The starting design is a 92-residue helical minibinder that lies against a largely helical surface of ComFB, a competence protein from Bacilli.

Target sequence: MLTNVMENVARRALQNLIERGYDGCTCERCQNDILAIALNHLPPQYSASPAGEVYIKAKMLEDQAAVDVMQELARAMEIVREHKRHA

Starting design: NEAEKKYRIMAIAFLIYVLVKQVVEDAAPKDPKLAKDFIKLAFKLLKKTVKESGNKKALKLVKKFEKLVDKPDMDMKKALKVFKQIFDVFMN

Predicted starting complex, target first:
């Protein structure tokens, strides 16, 4: 199955940040807005195999992608907190 | 500067925890050897990051559980708890 590993990482990372006390809206629409903003600033990382997904995650650690993922999620979360779209 | 270093260390510890959790939950049931290899890599990088931080709580956790990660019969769920404990140090 073709998988964007970056999307899966960002989704799990966002869920963790929400569980740790993000004080903005956590509805599905706002979460999707956060993910869209962040993922459009992060390189996609496709894999077609479960072993390939682990390999990509290892490369992300070695390439120090962590700052980029955290920065883009934090910026997206702040943007969405300030610009809520629901009435 | 020091604020940027602190943020970078926190971001690295965070991503390591997120990735280890995914590997333990998703990959380990199907390929435990690959999952253990990933966890060893992740711990090596976390240890380097913790040493750079100078954080004494995190250094104690690294030392306490280093033998756990190096064992061939590594308890991966226990290892994940250690990654979470170390990440928690840098979030607060």
């Amino acid at each position: 199955m073709l998988t964007n590993v970056m999307e899966n990482v960002a989704r799990r990372a966002l869920q963790n940040l929400i569980e740790r006390g993000y004080d903005g809206c956590t509805c599905e629409r706002c979460q999707n807005d956060i993910l869209a903003i962040a993922l459009n600033h992060l390189p996609p990382q496709y894999s077609a195999s479960p072993a390939g997904e682990v390999y990509i995650k290892a490369k992300m650690l070695e390439d120090q992608a962590a700052v980029d993922v955290m920065q883009e999620l934090a910026r997206a979360m702040e943007i969405v907190r300030e610009h809520k779209r629901h009435a | 500067n020091e604020a940027e270093k602190k943020y970078r260390i926190m971001a690295i510890a965070f991503l390591i925890y997120v990735l280890v959790k995914q590997v333990v939950e998703d990959a380990a049931p199907k390929d435990p050897k690959l999952a253990k290899d990933f966890i060893k890599l992740a711990f090596k990088l976390l240890k380097k990051t913790v040493k750079e931080s100078g954080n004494k709580k995190a250094l104690k956790l690294v030392k306490k559980f280093e033998k756990l990660v190096d064992k061939p019969d590594m308890d991966m769920k226990k290892a994940l708890k250690v990654f979470k404990q170390i990440f928690d140090v840098f979030m607060n």

All structures and binding outcomes here are computed predictions, and none comes from an experiment.

Binder helix 1 supplies most of the interface. Its Tyr7, Met10, Ala11 and Phe14 gather around target Met70, while Val18, Leu19 and Gln22 cover target Val9, Arg12, Ala13 and Lys57. From helix 2, Phe38 rests against target Val54, Lys57, Ala58 and Leu61. From helix 4, Phe87 and Asp88 meet target Arg20. Each round mutates the best design so far, called the reference, and is judged against it.

Round 1 makes the mutation K21Q, and predicted binding is improved. Binder Lys21 has no stable partner, whereas Gln21 leans on target Arg12 and hydrogen-bonds to target Asn16. A neutral amide probably sits beside arginine more easily than a positive charge does. Although binder Asp26 loses its salt bridge to that arginine, this variant becomes the reference.

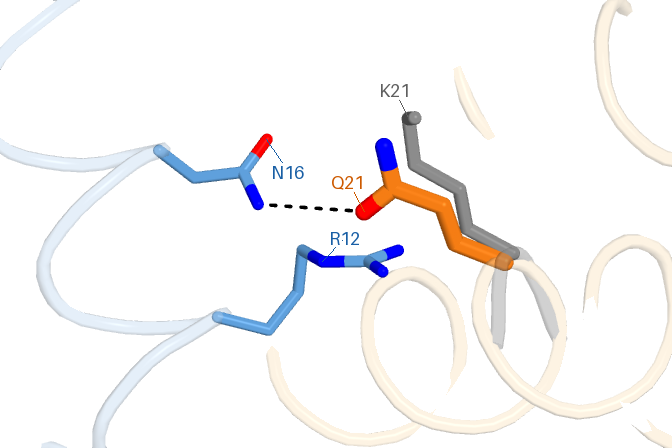
K21Q beside target Arg12 and Asn16, with the old side chain gray, the new one orange and target residues blue. The close-ups each come from a single predicted structure, whose polar contacts are dashed; the text counts only contacts that most of the models share.

Round 2 combines E25K and F38M, which are expected to hurt greatly. Binder Lys25 puts a positive charge near target Arg12, where Glu25 forms a salt bridge. Binder Met38 keeps target Val54 and Lys57 but gives up Ala58 and Leu61. Repulsion and thinner hydrophobic coverage may both contribute, and the pair is dropped.

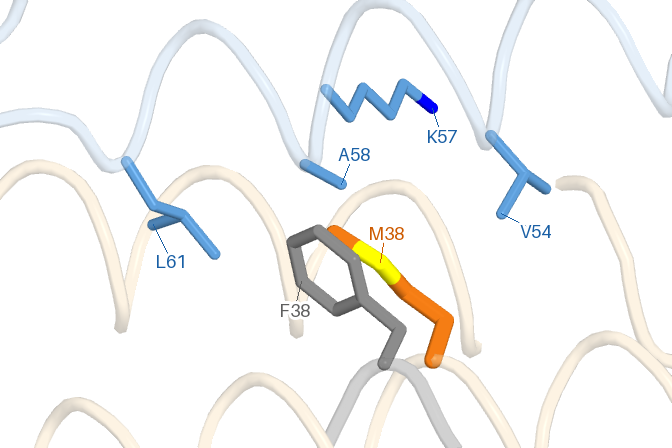
F38M with target Val54, Lys57, Ala58 and Leu61.

With Y17L and V18S in round 3, predicted binding is sharply reduced. Binder position 17 only grazes the target as either residue. Binder Val18 nestles against target Arg12 and Ala13, and serine exchanges that fit for a hydrogen bond to target Asn16. The polar bond may be poor compensation for the nonpolar contact lost.

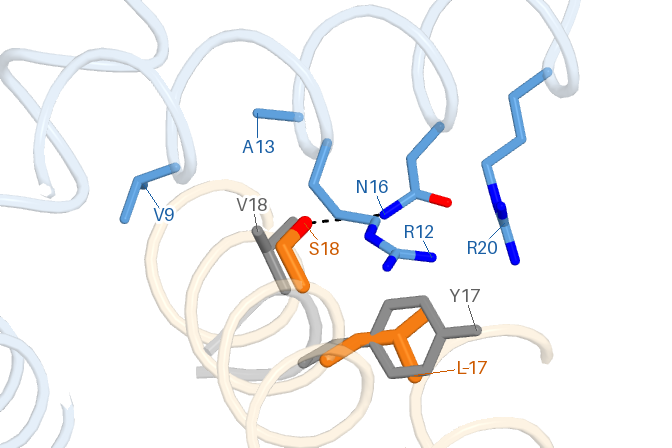
V18S and Y17L near target Arg12, Ala13, Asn16 and Arg20.

Round 4 tries Y17N and V18L, and predicted binding is reduced. Binder Asn17 makes no lasting contact, while Leu18 still meets target Arg12 and Ala13. Nearby, however, binder Gln21 loses both its partners, and Gln22 loses its hydrogen bond to the backbone of target Asn8. The larger leucine may crowd these neighbours.

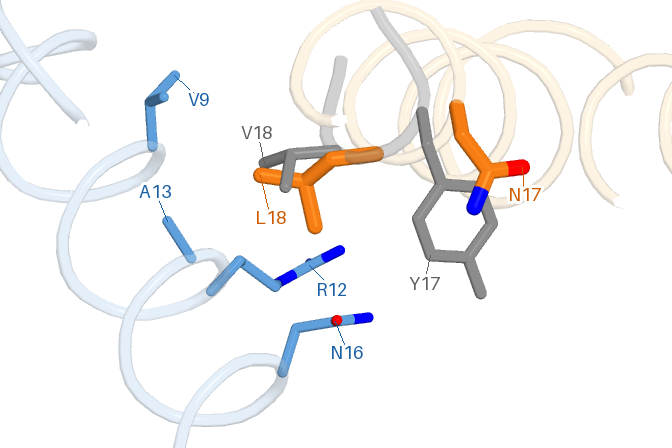
V18L and Y17N near target Val9, Arg12, Ala13 and Asn16.

In round 5, L15A and K30E together are expected to hurt. Binder Ala15 still touches target Ala66, as leucine does, and Glu30 gives up only a faint contact with target Pro50. Alanine may bury less surface, but the contacts offer no clear explanation.

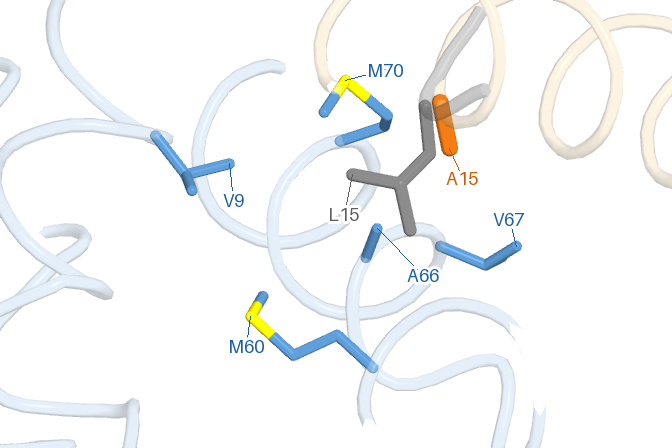
L15A among target Val9, Met60, Ala66, Val67 and Met70.

Round 6 pairs F38L with F87Y, and predicted binding falls steeply. Binder Tyr87 stays against target Arg20, like the phenylalanine it replaces. Binder Leu38 retains target Val54, Lys57 and Ala58 but no longer reaches Leu61. Hydrophobic character alone may be insufficient here, since the aromatic ring spans more of the patch.

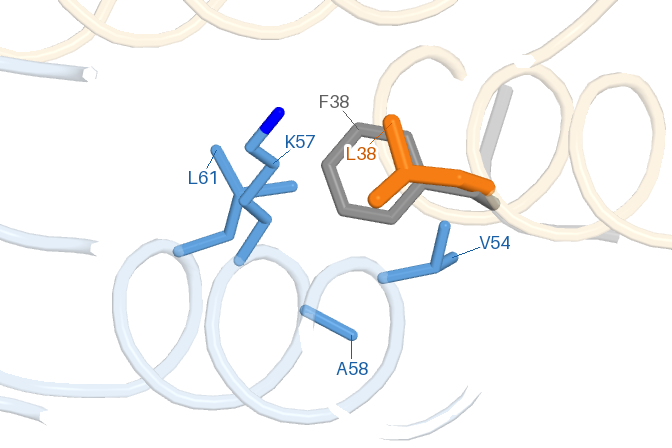
F38L with target Val54, Lys57, Ala58 and Leu61.

Round 7 brings Y17N and F38M together, and predicted binding is greatly reduced. In the reference, binder Tyr17 brushes target Asn16 and Phe38 covers its broad patch. This variant cannot be placed reliably on the target, so its contacts cannot be interpreted.

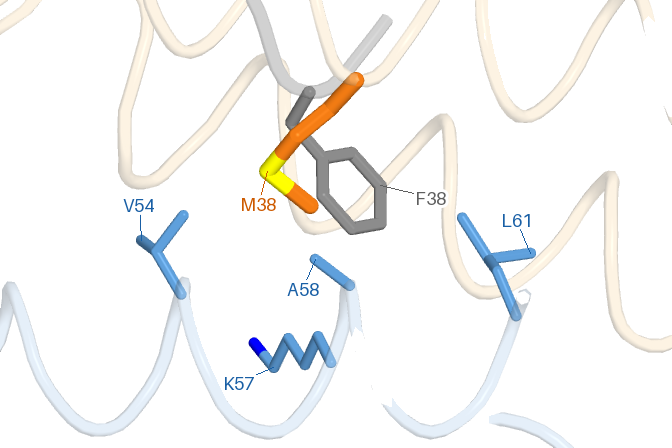
F38M shown with target Val54, Lys57, Ala58 and Leu61.

The mutations of round 8, L19Y and Q21K, are expected to hurt badly. Returning to lysine at binder position 21 removes the contacts with target Arg12 and Asn16, undoing the gain of round 1. Binder Tyr19 keeps leucine's partners, target Val9, Lys57 and Leu61, and adds Met60. Yet binder Phe14, Val18 and Gln22 each lose some contact, suggesting that the bulky ring disturbs the seating of helix 1.

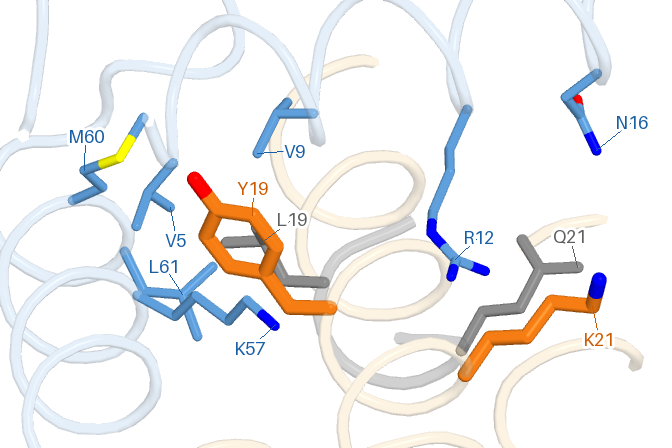
L19Y and Q21K with target Val9, Arg12, Asn16, Lys57, Met60 and Leu61.

Round 9 introduces I12Y and F38M, and predicted binding is reduced. Binder Ile12 has no steady partner in the reference, while Tyr12 lies against target Leu61 and Gln64 and hydrogen-bonds to the Leu61 backbone. Binder Met38 again misses that leucine. The loss is milder than in the other F38M rounds, perhaps because tyrosine partly compensates.

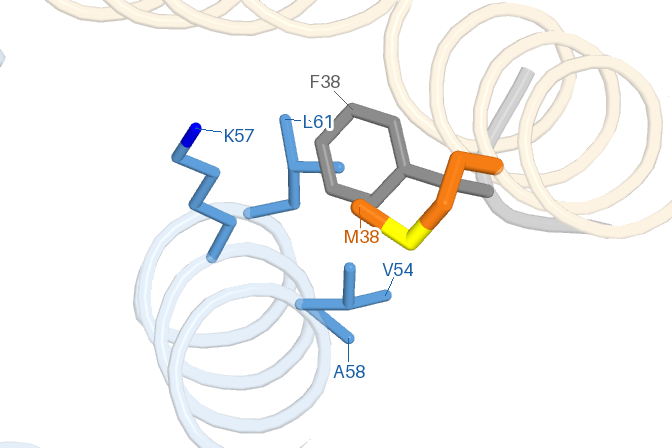
F38M beside target Val54, Lys57, Ala58 and Leu61.

N92Q, alone in round 10, leaves predicted binding essentially unchanged. The binder's terminal Asn92 only skims target Arg20, and Gln92 holds no contact, so little seems to depend on this position. The reference still carries only K21Q.

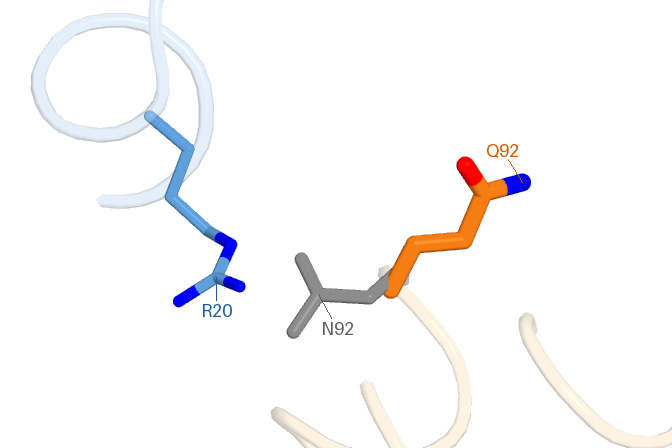
N92Q near target Arg20.

Round 11 makes A27T and L45H, which together are expected to help. Binder Thr27 settles against target Val54, which alanine hardly reaches. On helix 2, His45 preserves the contact with target Leu61, hydrogen-bonds to its backbone and also meets target Glu62. Elsewhere, binder Ile12 regains target Ala66, and binder Leu19 picks up target Met60. Either mutation could be responsible, and both pass into the new reference.

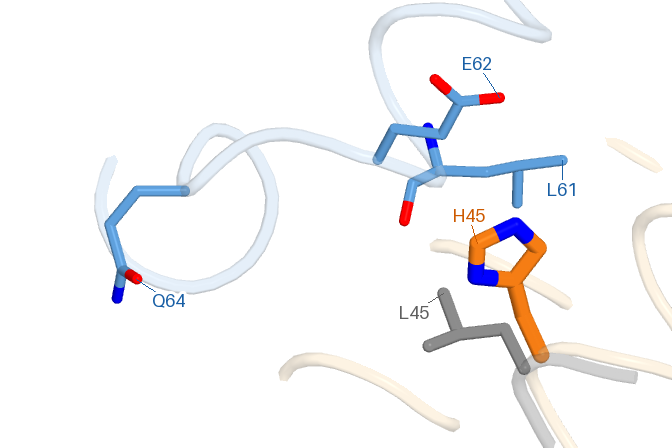
L45H with target Leu61, Glu62 and Gln64.

With F65L and F87A in round 12, predicted binding is improved. Binder position 65, on helix 3, has no stable target contact before or after. Binder Ala87 scarcely reaches target Arg20, against which Phe87 rests. These contacts do not explain the gain, though an adjustment within the binder's helical bundle is possible. Both mutations are carried forward.

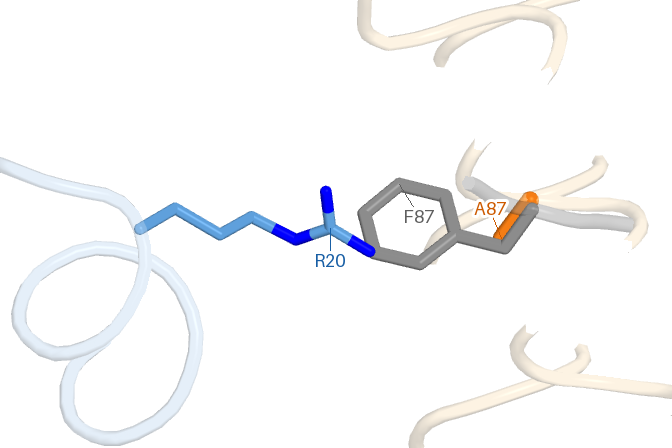
F87A beside target Arg20.

Round 13 tests I16W and F38V, and predicted binding is strongly reduced. Binder Trp16 reaches target Ala58 and Leu61, where isoleucine only brushes the latter. Binder Val38, however, retains just target Val54, and binder Leu19 loses target Val9 and Met60. A ring supplied from helix 1 apparently cannot stand in for the one removed from helix 2.

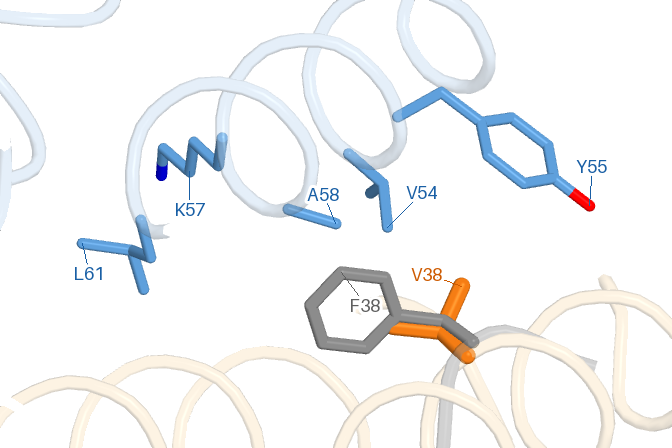
F38V with target Val54, Tyr55, Lys57, Ala58 and Leu61.

After I12R and Y17H in round 14, predicted binding is about the same. Binder Arg12 keeps target Ala66 and trades isoleucine's contact with target Asp63 for a hydrogen bond to the backbone of target Leu61. Binder His17, like tyrosine, remains at the fringe. The exchange seems roughly even, and the reference stands.

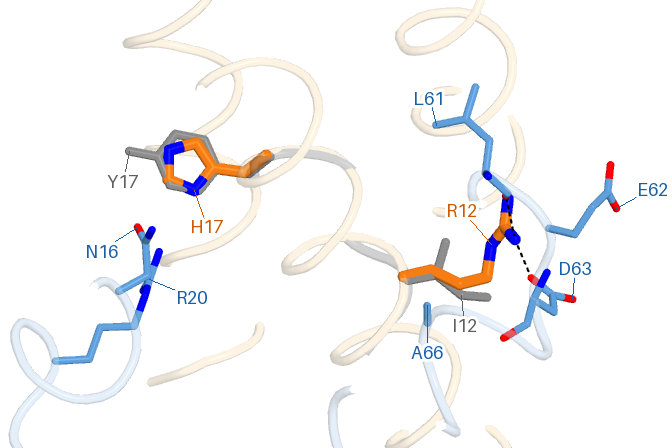
I12R and Y17H with target Asn16, Arg20, Leu61, Asp63 and Ala66.

Round 15 makes L19M, which is expected neither to help nor to hurt. Binder Met19 touches target Val9, Lys57, Met60 and Leu61, just as leucine does. A flexible nonpolar chain of similar size appears to fill the space about equally well, and the reference keeps Leu19.

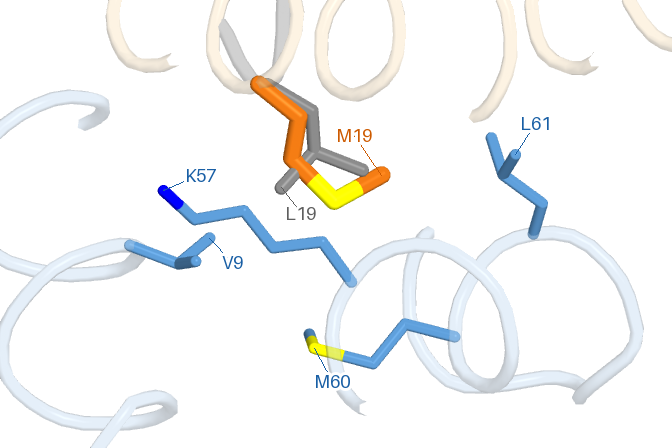
L19M among target Val9, Lys57, Met60 and Leu61.

Round 16 combines Y7F and Q22E, and predicted binding is effectively unchanged. Lacking the hydroxyl, binder Phe7 loses the hydrogen bond to the backbone of target Gln71 but lies against that residue and Met70. Binder Glu22 forms salt bridges with target Arg12 and Lys57 while giving up the backbone bond to target Asn8. Gains and losses may cancel, and neither mutation is kept.

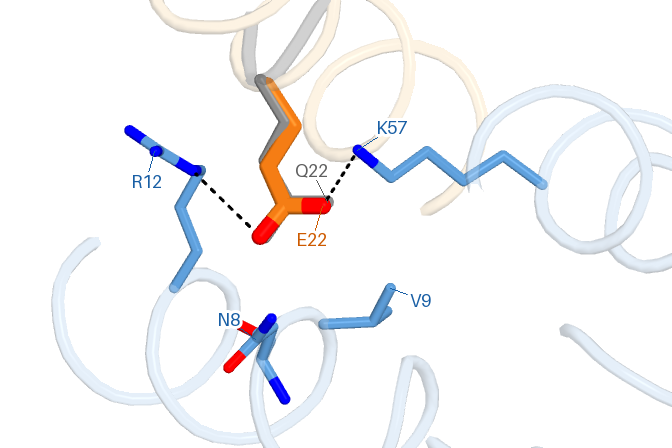
Q22E with target Asn8, Val9, Arg12 and Lys57.

The best design overall is the reference from round 12, carrying K21Q, A27T, L45H, F65L and F87A. Its predicted binding is greatly improved over the start, and its interface is modelled with confidence.

Final design: NEAEKKYRIMAIAFLIYVLVQQVVEDTAPKDPKLAKDFIKLAFKHLKKTVKESGNKKALKLVKKLEKLVDKPDMDMKKALKVFKQIADVFMN

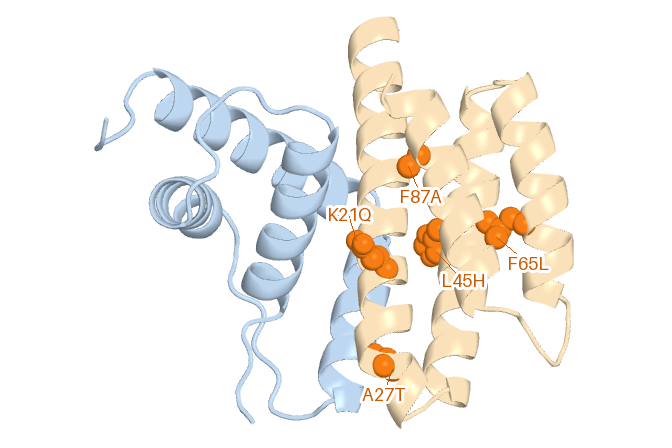
The whole final complex, with the target pale blue, the binder pale orange and side chains that differ from the start as orange spheres.

Against ComFB, the predictions favor a closely fitted hydrophobic centre. Binder Phe38 spans the target patch from Val54 to Leu61, and every variant with methionine, leucine or valine there fares worse, although each also carries another mutation. Binder position 19 accepts leucine or methionine, and position 18 does best as valine. Variants containing Tyr19, Ser18 or Leu18 are disfavored, again in paired mutations. Binder Met10, Ala11 and Phe14 cover target Met70 but remain untested, and Leu15 beside target Ala66 seems worth keeping.

Around this centre, the predictions favor neutral or acidic partners for target Arg12: glutamine at binder position 21, glutamine or possibly glutamate at 22, and glutamate at 25. Lysine near that arginine is best avoided. Binder Thr27 and His45 are favored as a pair, meeting target Val54 and Leu61 respectively, as are the smaller Leu65 and Ala87. Target Arg20 keeps a salt bridge with binder Asp88 and appears to need no aromatic partner at position 87.